# Nanobody variants against a SnoaL-like domain-containing protein

Target, a SnoaL-like domain-containing protein: MSDSQRLWTNYAACWSADPDERLAALGAVAVEDVAYRDPGTEVGGLTELAAYMAGFAGAFPGHRFRIDEVVEHHDRSLARWTQLGEQDEPALAGVSTALHRDGRLADITGFFLPA

Starting nanobody, numbered sequentially: QVQLQESGGGLVQAGGSLRLSCAASGRTFSTYLMGWYRQAPGKEREFVATIFTENVIKYADSVKGRFTISRDNAKNTVYLQMNSLKPEDTAVYYCAAKGWFQSGGPWTDPSSYKYWGQGTQVTVSS

In silico complex, binder last:
């Protein structure tokens, strides 16, 4: 299992993590000044990203992300992912890219891939 | 920016059927949580149905088995098929939308939705 596969898997778990544990779990996989973008938001730093993840958990109770594939080269990686519902039904698919710094995710950009 | 326009309301006898449509504009329609709410005279707006994908749907208990929500992402349209209509279904029906990236809250809570249509009247006669 590659270091990027582990990083993305642990990062994905943050989106459904216990609220009391989310910030610490995120800090283990992302840098303090992490940048995050998707079509609906831009946030910076661990605190803002954790708050955005909490918003997701509230909007989609019981949902989680599964990492389907990771590729990497140089200081960057790409993950294909699926958002799974409460009964593991596929709800949304997408692709996220990241720059890495100090062995952690530093600049994350998500894209949604409609069916 | 999302704009919503409902259509398909009207007058129908009890036991009849109607199909509501909600046309949506926006570049990311397929990633929006879409819902239907209704408001009868003198009452608060209440949840009817919500859809994220064809596999992620919720209904109010009062409409389960009678109403079906669906979406067509190619047409940017959400539908509400209403069967076995009753006089208590009489209301203005509103289409609503939120992105999954917006602030949290239960799917059924109308205050969590940012975008609303102007409504379409459904009247069920006895």
């Amino acid at each position: 299992m590659s270091d990027s596969q582990r990083l993305w898997t642990n990062y994905a778990a943050c989106w459904s993590a216990d609220p009391d544990e989310r910030l610490a779990a995120l800090g283990a996989v992302a840098v303090e000044d992490v940048a995050y973008r998707d079509p609906g938001t831009e946030v910076g730093g661990l605190t803002e990203l954790a708050a955005y993840m909490a918003g997701f958990a509230g909007a989609f109770p019981g949902h989680r992300f599964r990492i389907d594939e990771v590729v990497e080269h140089h200081d960057r990686s790409l993950a294909r992912w699926t958002q799974l519902g409460e009964q593991d039904e596929p709800a949304l698919a997408g692709v996220s890219t990241a720059l890495h710094r100090d062995g952690r995710l530093a600049d994350i950009t998500g894209f949604f891939l409609p069916a | 920016q999302v704009q919503l326009q409902e259509s398909g309301g009207g007058l129908v006898q009890a036991g009849g059927s109607l199909r509501l449509s909600c046309a949506a504009s926006g570049r990311t329609f397929s990633t929006y949580l879409m819902g239907w709410y209704r408001q009868a005279p003198g009452k608060e707006r209440e949840f009817v149905a919500t859809i994220f994908t064809e596999n992620v749907i919720k209904y109010a208990d009062s409409v389960k088995g009678r109403f079906t929500i669906s979406r067509d992402n190619a047409k940017n349209t959400v539908y509400l098929q209403m069967n076995s209509l009753k006089p208590e279904d009489t209301a203005v029906y509103y289409c609503a939308a939120k992105g999954w990236f917006q602030s949290g809250g239960p799917w059924t809570d109308p205050s969590s939705y940012k975008y609303w249509g102007q409504g379409t009247q459904v009247t069920v006669s006895s």

All structures and binding effects here come from computation, not measurement.

## CDR2 and the flanks of CDR3

Q: Could arginine in place of the binder's Lys98 weaken the interaction with the target?

A: Yes, it is predicted to weaken it. Lys98, in CDR3, only grazes target Ala59, and the variant has no reliable bound pose. Arginine keeps the positive charge, and the contacts do not explain the loss. The starting design remains the template, the best design so far.

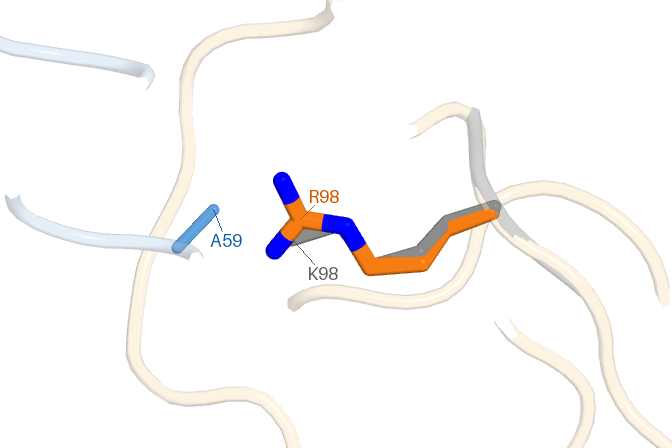
Arginine in place of Lys98, overlaid on the template's pose near target Ala59, with the old side chain gray, the new one orange and the target blue. Each close-up shows one of several predicted models, with close polar atoms joined by dashes; a bond that most other predictions lack is treated as absent in the text.

Q: Are glutamine in place of the binder's Thr53 and leucine in place of Pro106 tolerated without loss of affinity?

A: No, predicted affinity falls. Thr53 in CDR2 rests against target Ala91, while Pro106 in CDR3 skims target Gly58. The variant's placement is uncertain. A longer polar side chain or a loop loosened by losing proline could be responsible.

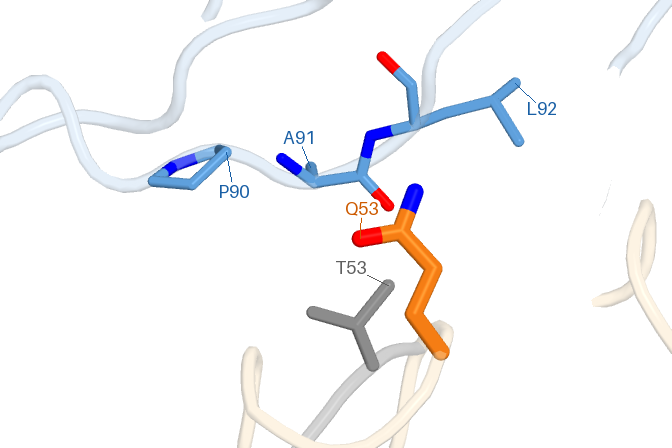
Glutamine in place of Thr53, overlaid on the template's pose beside target Pro90, Ala91 and Leu92.

Q: Do isoleucine in place of the binder's Phe52 and arginine in place of Gly105 improve, impair or maintain binding?

A: They are expected to impair it. Phe52 in CDR2 lies against hydrophobic target residues Phe60, Ala91 and Leu92, and Gly105 brushes the target helix at Gly58 and Ala59. No dependable pose emerges. Isoleucine may cover less of the patch, or arginine may suit the helix poorly.

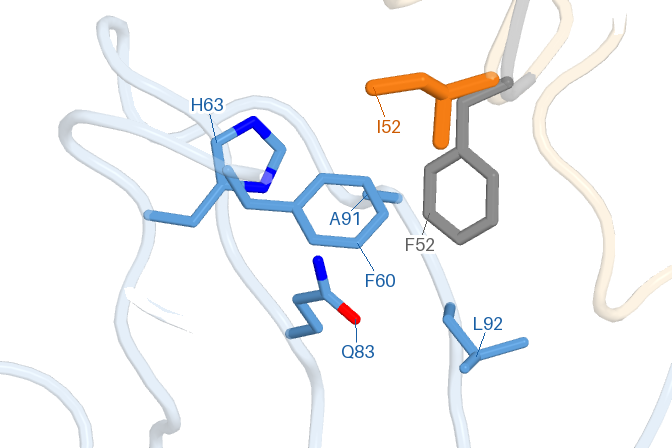
Isoleucine in place of Phe52, overlaid on the template's pose near target Phe60, Ala91 and Leu92.

Q: Would skipping arginine in place of the binder's Lys98, paired with tyrosine in place of Gly104, mean missing a better binder?

A: No, modelled binding declines. Both original residues lightly touch target Ala59, and Gly104 also approaches target Gly55 and Gly58. The variant cannot be placed reliably. A ring might crowd this helix, but arginine alone already fares worse.

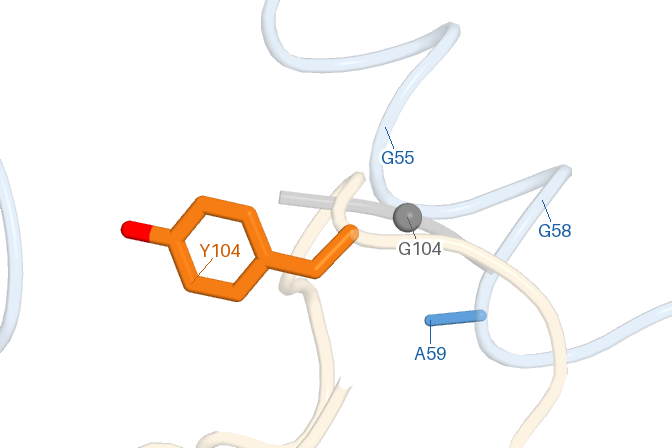
Tyrosine in place of Gly104, overlaid on the template's pose beside target Gly55, Gly58 and Ala59.

## The CDR3 tryptophans and CDR2

Q: Which label fits asparagine in place of the binder's Trp100 with methionine in place of Gly105: beneficial, detrimental or neutral?

A: About neutral, by prediction, so the template stays. Trp100 nestles among target Trp15, Phe56, Phe60, Phe65, Leu92 and Phe112, whereas Asn100 merely brushes target Gly40, Thr41 and Tyr52. Met105, like glycine, hardly engages the helix.

The pose shifts. Binder Thr31 meets target Pro39, Val56 meets target Phe60, and Thr53 trades packing for a hydrogen bond to the backbone of target Ala91. Binder Phe52 and Asn55 lose their packing with target Ala91 and Glu89, respectively. The rearrangement may offset the missing ring.

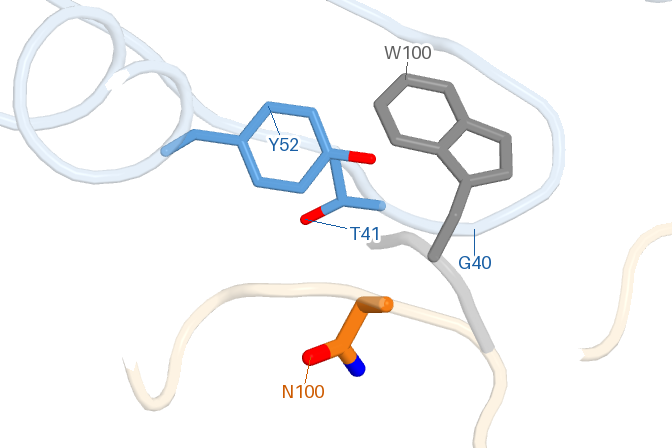
Asparagine in place of Trp100 near target Gly40, Thr41 and Tyr52, with the old binder overlaid on the new pose.

Q: Could valine in place of the binder's Asn55 and phenylalanine in place of Trp107 weaken the interaction?

A: Yes, weaker binding is predicted. Asn55 contacts target Glu89, and Trp107 leans on target Ala59. The new contacts are uncertain. Valine may be a poorer neighbour for a charged glutamate, though either mutation could be at fault.

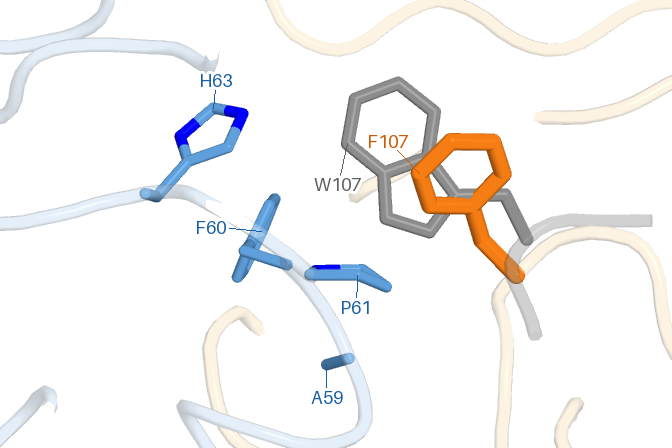
Phenylalanine in place of Trp107, with target Ala59, Phe60, Pro61 and His63.

Q: Are proline in place of the binder's Gly105 and serine in place of Trp107 tolerated without loss of affinity?

A: No, computed affinity drops. Both positions border target Ala59, and the variant finds no convincing pose. Proline restricts the backbone and serine offers little nonpolar surface, so either might unsettle CDR3 here.

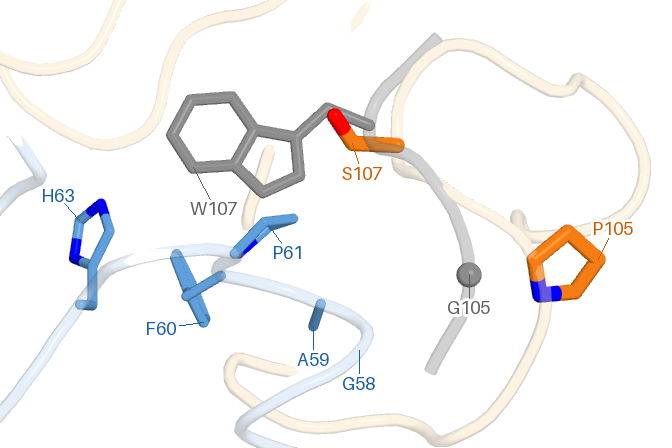
Serine in place of Trp107 and proline in place of Gly105, with target Gly58, Ala59 and Phe60.

Q: Does leucine in place of the binder's Val56 improve, impair or maintain binding?

A: It is predicted to impair binding in this template. Val56 in CDR2 sits against target His63, Glu89 and Ala91. Leucine is also hydrophobic but reaches farther; without a trustworthy pose, the cause stays unclear.

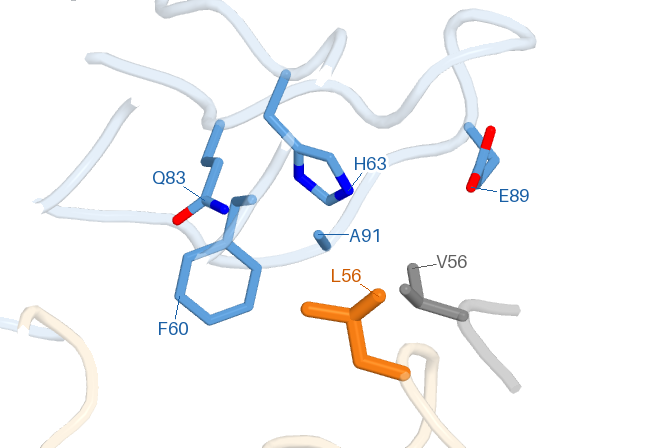
Leucine in place of Val56, with target Phe60, His63, Glu89 and Ala91.

Q: Would leaving out glutamate in place of the binder's Thr53, paired with isoleucine in place of Trp100, mean missing a better binder?

A: No, binding is expected to decline. The variant's pose is unresolved. Glutamate brings charge to a position facing nonpolar target Ala91, and isoleucine probably cannot span the target's aromatic pocket as tryptophan does. Their effects cannot be separated.

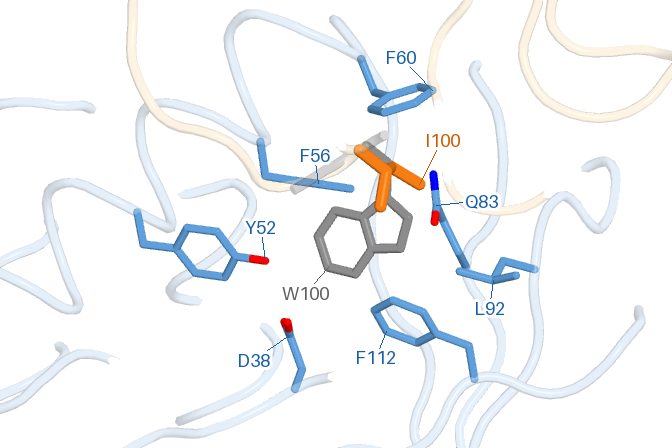
Isoleucine in place of Trp100, with target Phe56, Phe60, Leu92 and Phe112.

## Binder positions 101, 52 and 55

Q: Is glycine in place of the binder's Phe101 beneficial, detrimental or neutral?

A: Beneficial, by prediction, and this variant becomes the template. Phe101 in CDR3 rests on target loop residue Gly40, whereas Gly101 lightly touches the target helix at Tyr52, Gly55 and Phe56. Binder Thr53 gains a hydrogen bond to the backbone of target Ala91. Removing the ring may let CDR3 settle closer to the helix.

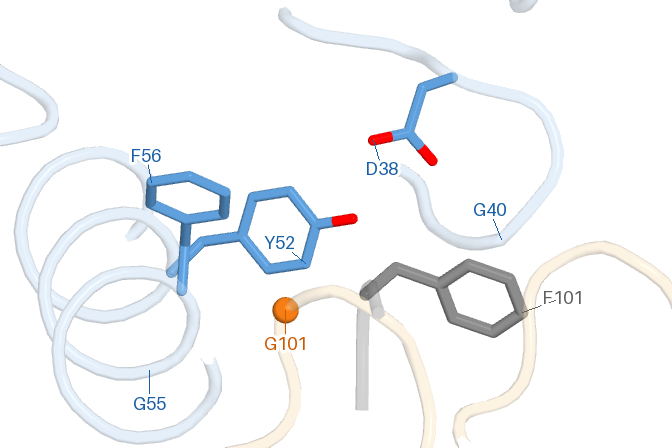
Glycine in place of Phe101, with target Gly40, Tyr52, Gly55 and Phe56.

Q: Could tyrosine in place of the binder's Phe52 weaken the interaction?

A: Yes, the predicted loss is large. Phe52 contacts target Phe60 and Leu92, and the variant has no credible pose. Tyrosine adds only a hydroxyl, suggesting that this hydrophobic spot lacks room or a hydrogen-bond partner for it.

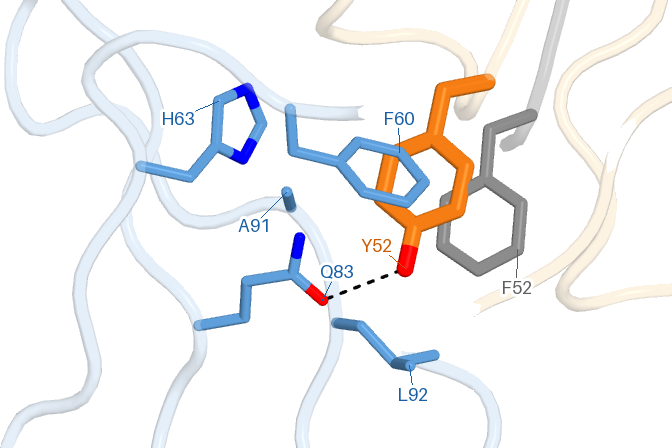
Tyrosine in place of Phe52, with target Phe60, His63 and Leu92.

Q: Are glycine in place of the binder's Asn55 and tyrosine in place of Gly101 tolerated without loss of affinity?

A: No, modelled affinity falls steeply. In this template, Asn55 hydrogen-bonds to the backbone of target Pro90, and Gly101 lies beside the helix. The variant cannot be positioned with confidence. Losing that bond, restoring a bulky ring at 101, or both could matter.

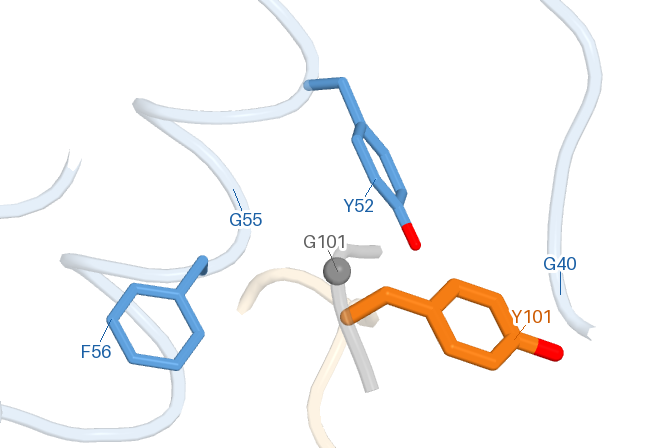
Tyrosine in place of Gly101, with target Gly40, Tyr52, Gly55 and Phe56.

## Around target Phe56, Ala59 and Ala91

Q: Do leucine in place of the binder's Val56 and valine in place of Trp107 improve, impair or maintain binding?

A: They are predicted to improve it greatly, and both enter the template. Leu56 keeps target Ala91 and exchanges target His63 for Phe60. Where Trp107 only skims target Ala59 and Pro61, Val107 packs against target Ala59 and Phe60 and forms a backbone-to-backbone hydrogen bond with Ala59.

Elsewhere, binder Trp100 gains target Leu92, Phe52 trades target Phe60 for Phe112, and Gly101 makes a backbone hydrogen bond with target Phe56. Binder Thr31 loses target Phe112, and Asn55 loses its bond to target Pro90. Leucine alone fares worse in the starting design, so its fit may depend on smaller residues at 107 or 101.

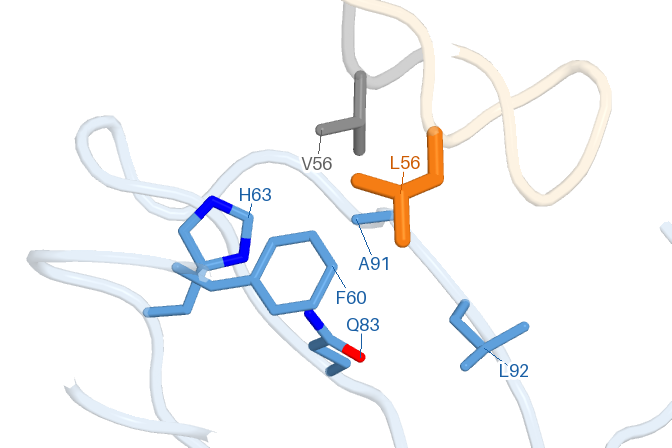
Leucine in place of Val56, with target Phe60, His63, Ala91 and Leu92.

Q: Would skipping arginine in place of the binder's Lys98, paired with alanine in place of Gly101, mean missing a better binder?

A: Yes, predicted binding is far better, and both join the template. Ala101 packs against target Tyr52 and Phe56, replacing glycine's backbone bond, while Arg98, like lysine, only grazes target Ala59. Binder Thr53 and Leu56 now reach target Leu92, and Leu56 forms a backbone hydrogen bond with target Ala91. Alanine's methyl may fill a small gap, but neither mutation is tested alone in this template.

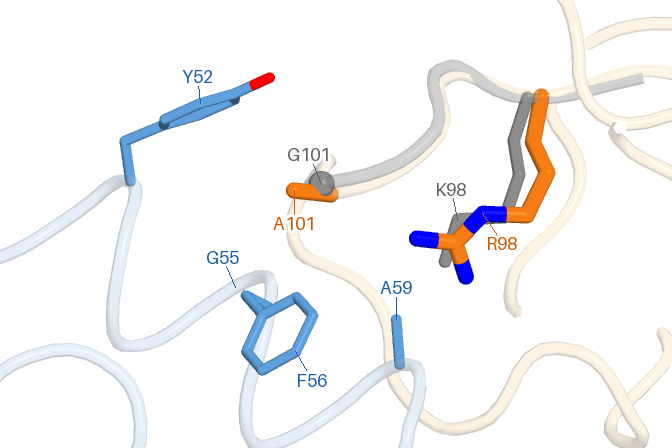
Alanine in place of Gly101 and arginine in place of Lys98, with target Tyr52, Gly55, Phe56 and Ala59.

Q: Which label fits glutamine in place of the binder's Leu56 with phenylalanine in place of Ala101: beneficial, detrimental or neutral?

A: Strongly detrimental, by prediction. No reliable pose remains. Glutamine puts a polar amide where leucine meets target Phe60, Ala91 and Leu92, and phenylalanine probably overfills alanine's space beside target Tyr52 and Phe56. Either could explain the loss.

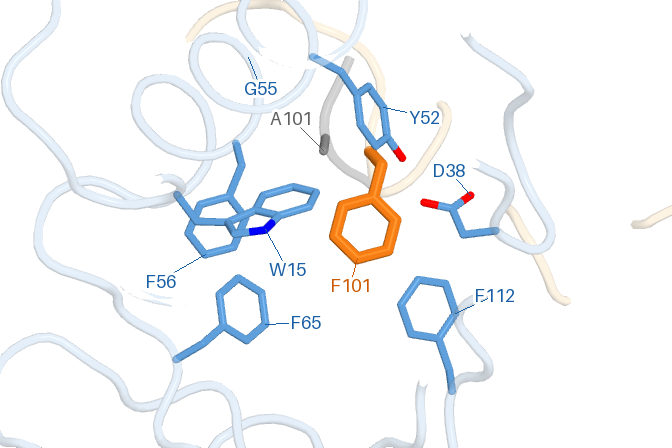
Phenylalanine in place of Ala101, overlaid on the template's pose near target Trp15, Tyr52 and Phe56.

Q: Could glutamate in place of the binder's Ala101 weaken the interaction?

A: Yes, it is expected to weaken it sharply. Ala101 fits against target Tyr52 and Phe56, while the variant's placement is uncertain. Glutamate is longer and charged, and burying it against these rings is probably costly.

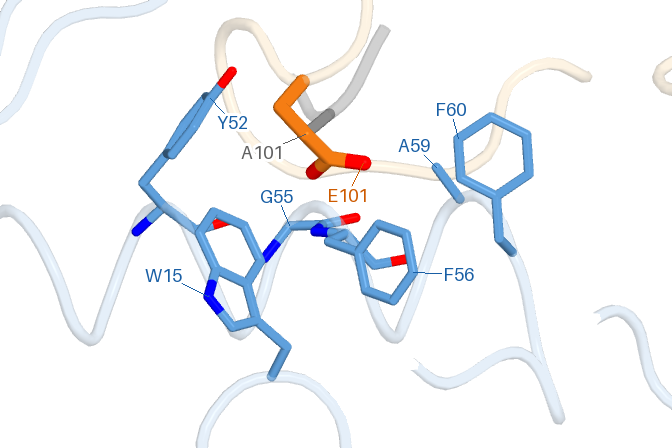
Glutamate in place of Ala101, with target Tyr52, Gly55, Phe56 and Phe60.

## The whole interface

The best design carries Leu56, Arg98, Ala101 and Val107. It ranks far above the start, with a confidently predicted interface.

Its sequence: QVQLQESGGGLVQAGGSLRLSCAASGRTFSTYLMGWYRQAPGKEREFVATIFTENLIKYADSVKGRFTISRDNAKNTVYLQMNSLKPEDTAVYYCAARGWAQSGGPVTDPSSYKYWGQGTQVTVSS

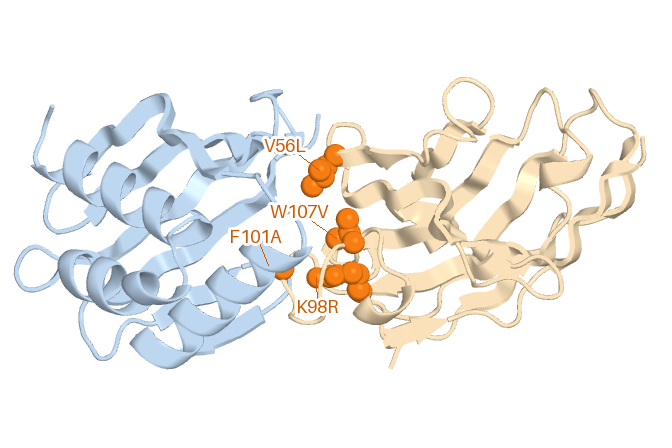
The final complex, with the target pale blue, the binder pale orange and side chains that differ from the start as orange spheres.

The predictions favor a mostly hydrophobic interface secured by backbone hydrogen bonds. In CDR3, Trp100 fills the target's aromatic pocket and hydrogen-bonds to target Gln83, although an early, shifted variant holds level without it. Position 101 suits a small, uncharged residue such as alanine. Compact Val107 lies against target Ala59 and Phe60, while Arg98 has no clear contact role.

In CDR2, the predictions favor phenylalanine at 52 against target Leu92 and Phe112 and, alongside this CDR3, leucine at 56 against target Phe60, Ala91 and Leu92. They argue against bulk or negative charge at binder position 101 and a hydroxyl on the ring at 52. Less certainly, since the evidence comes from paired mutations, they also disfavor long polar side chains at 53 and 56.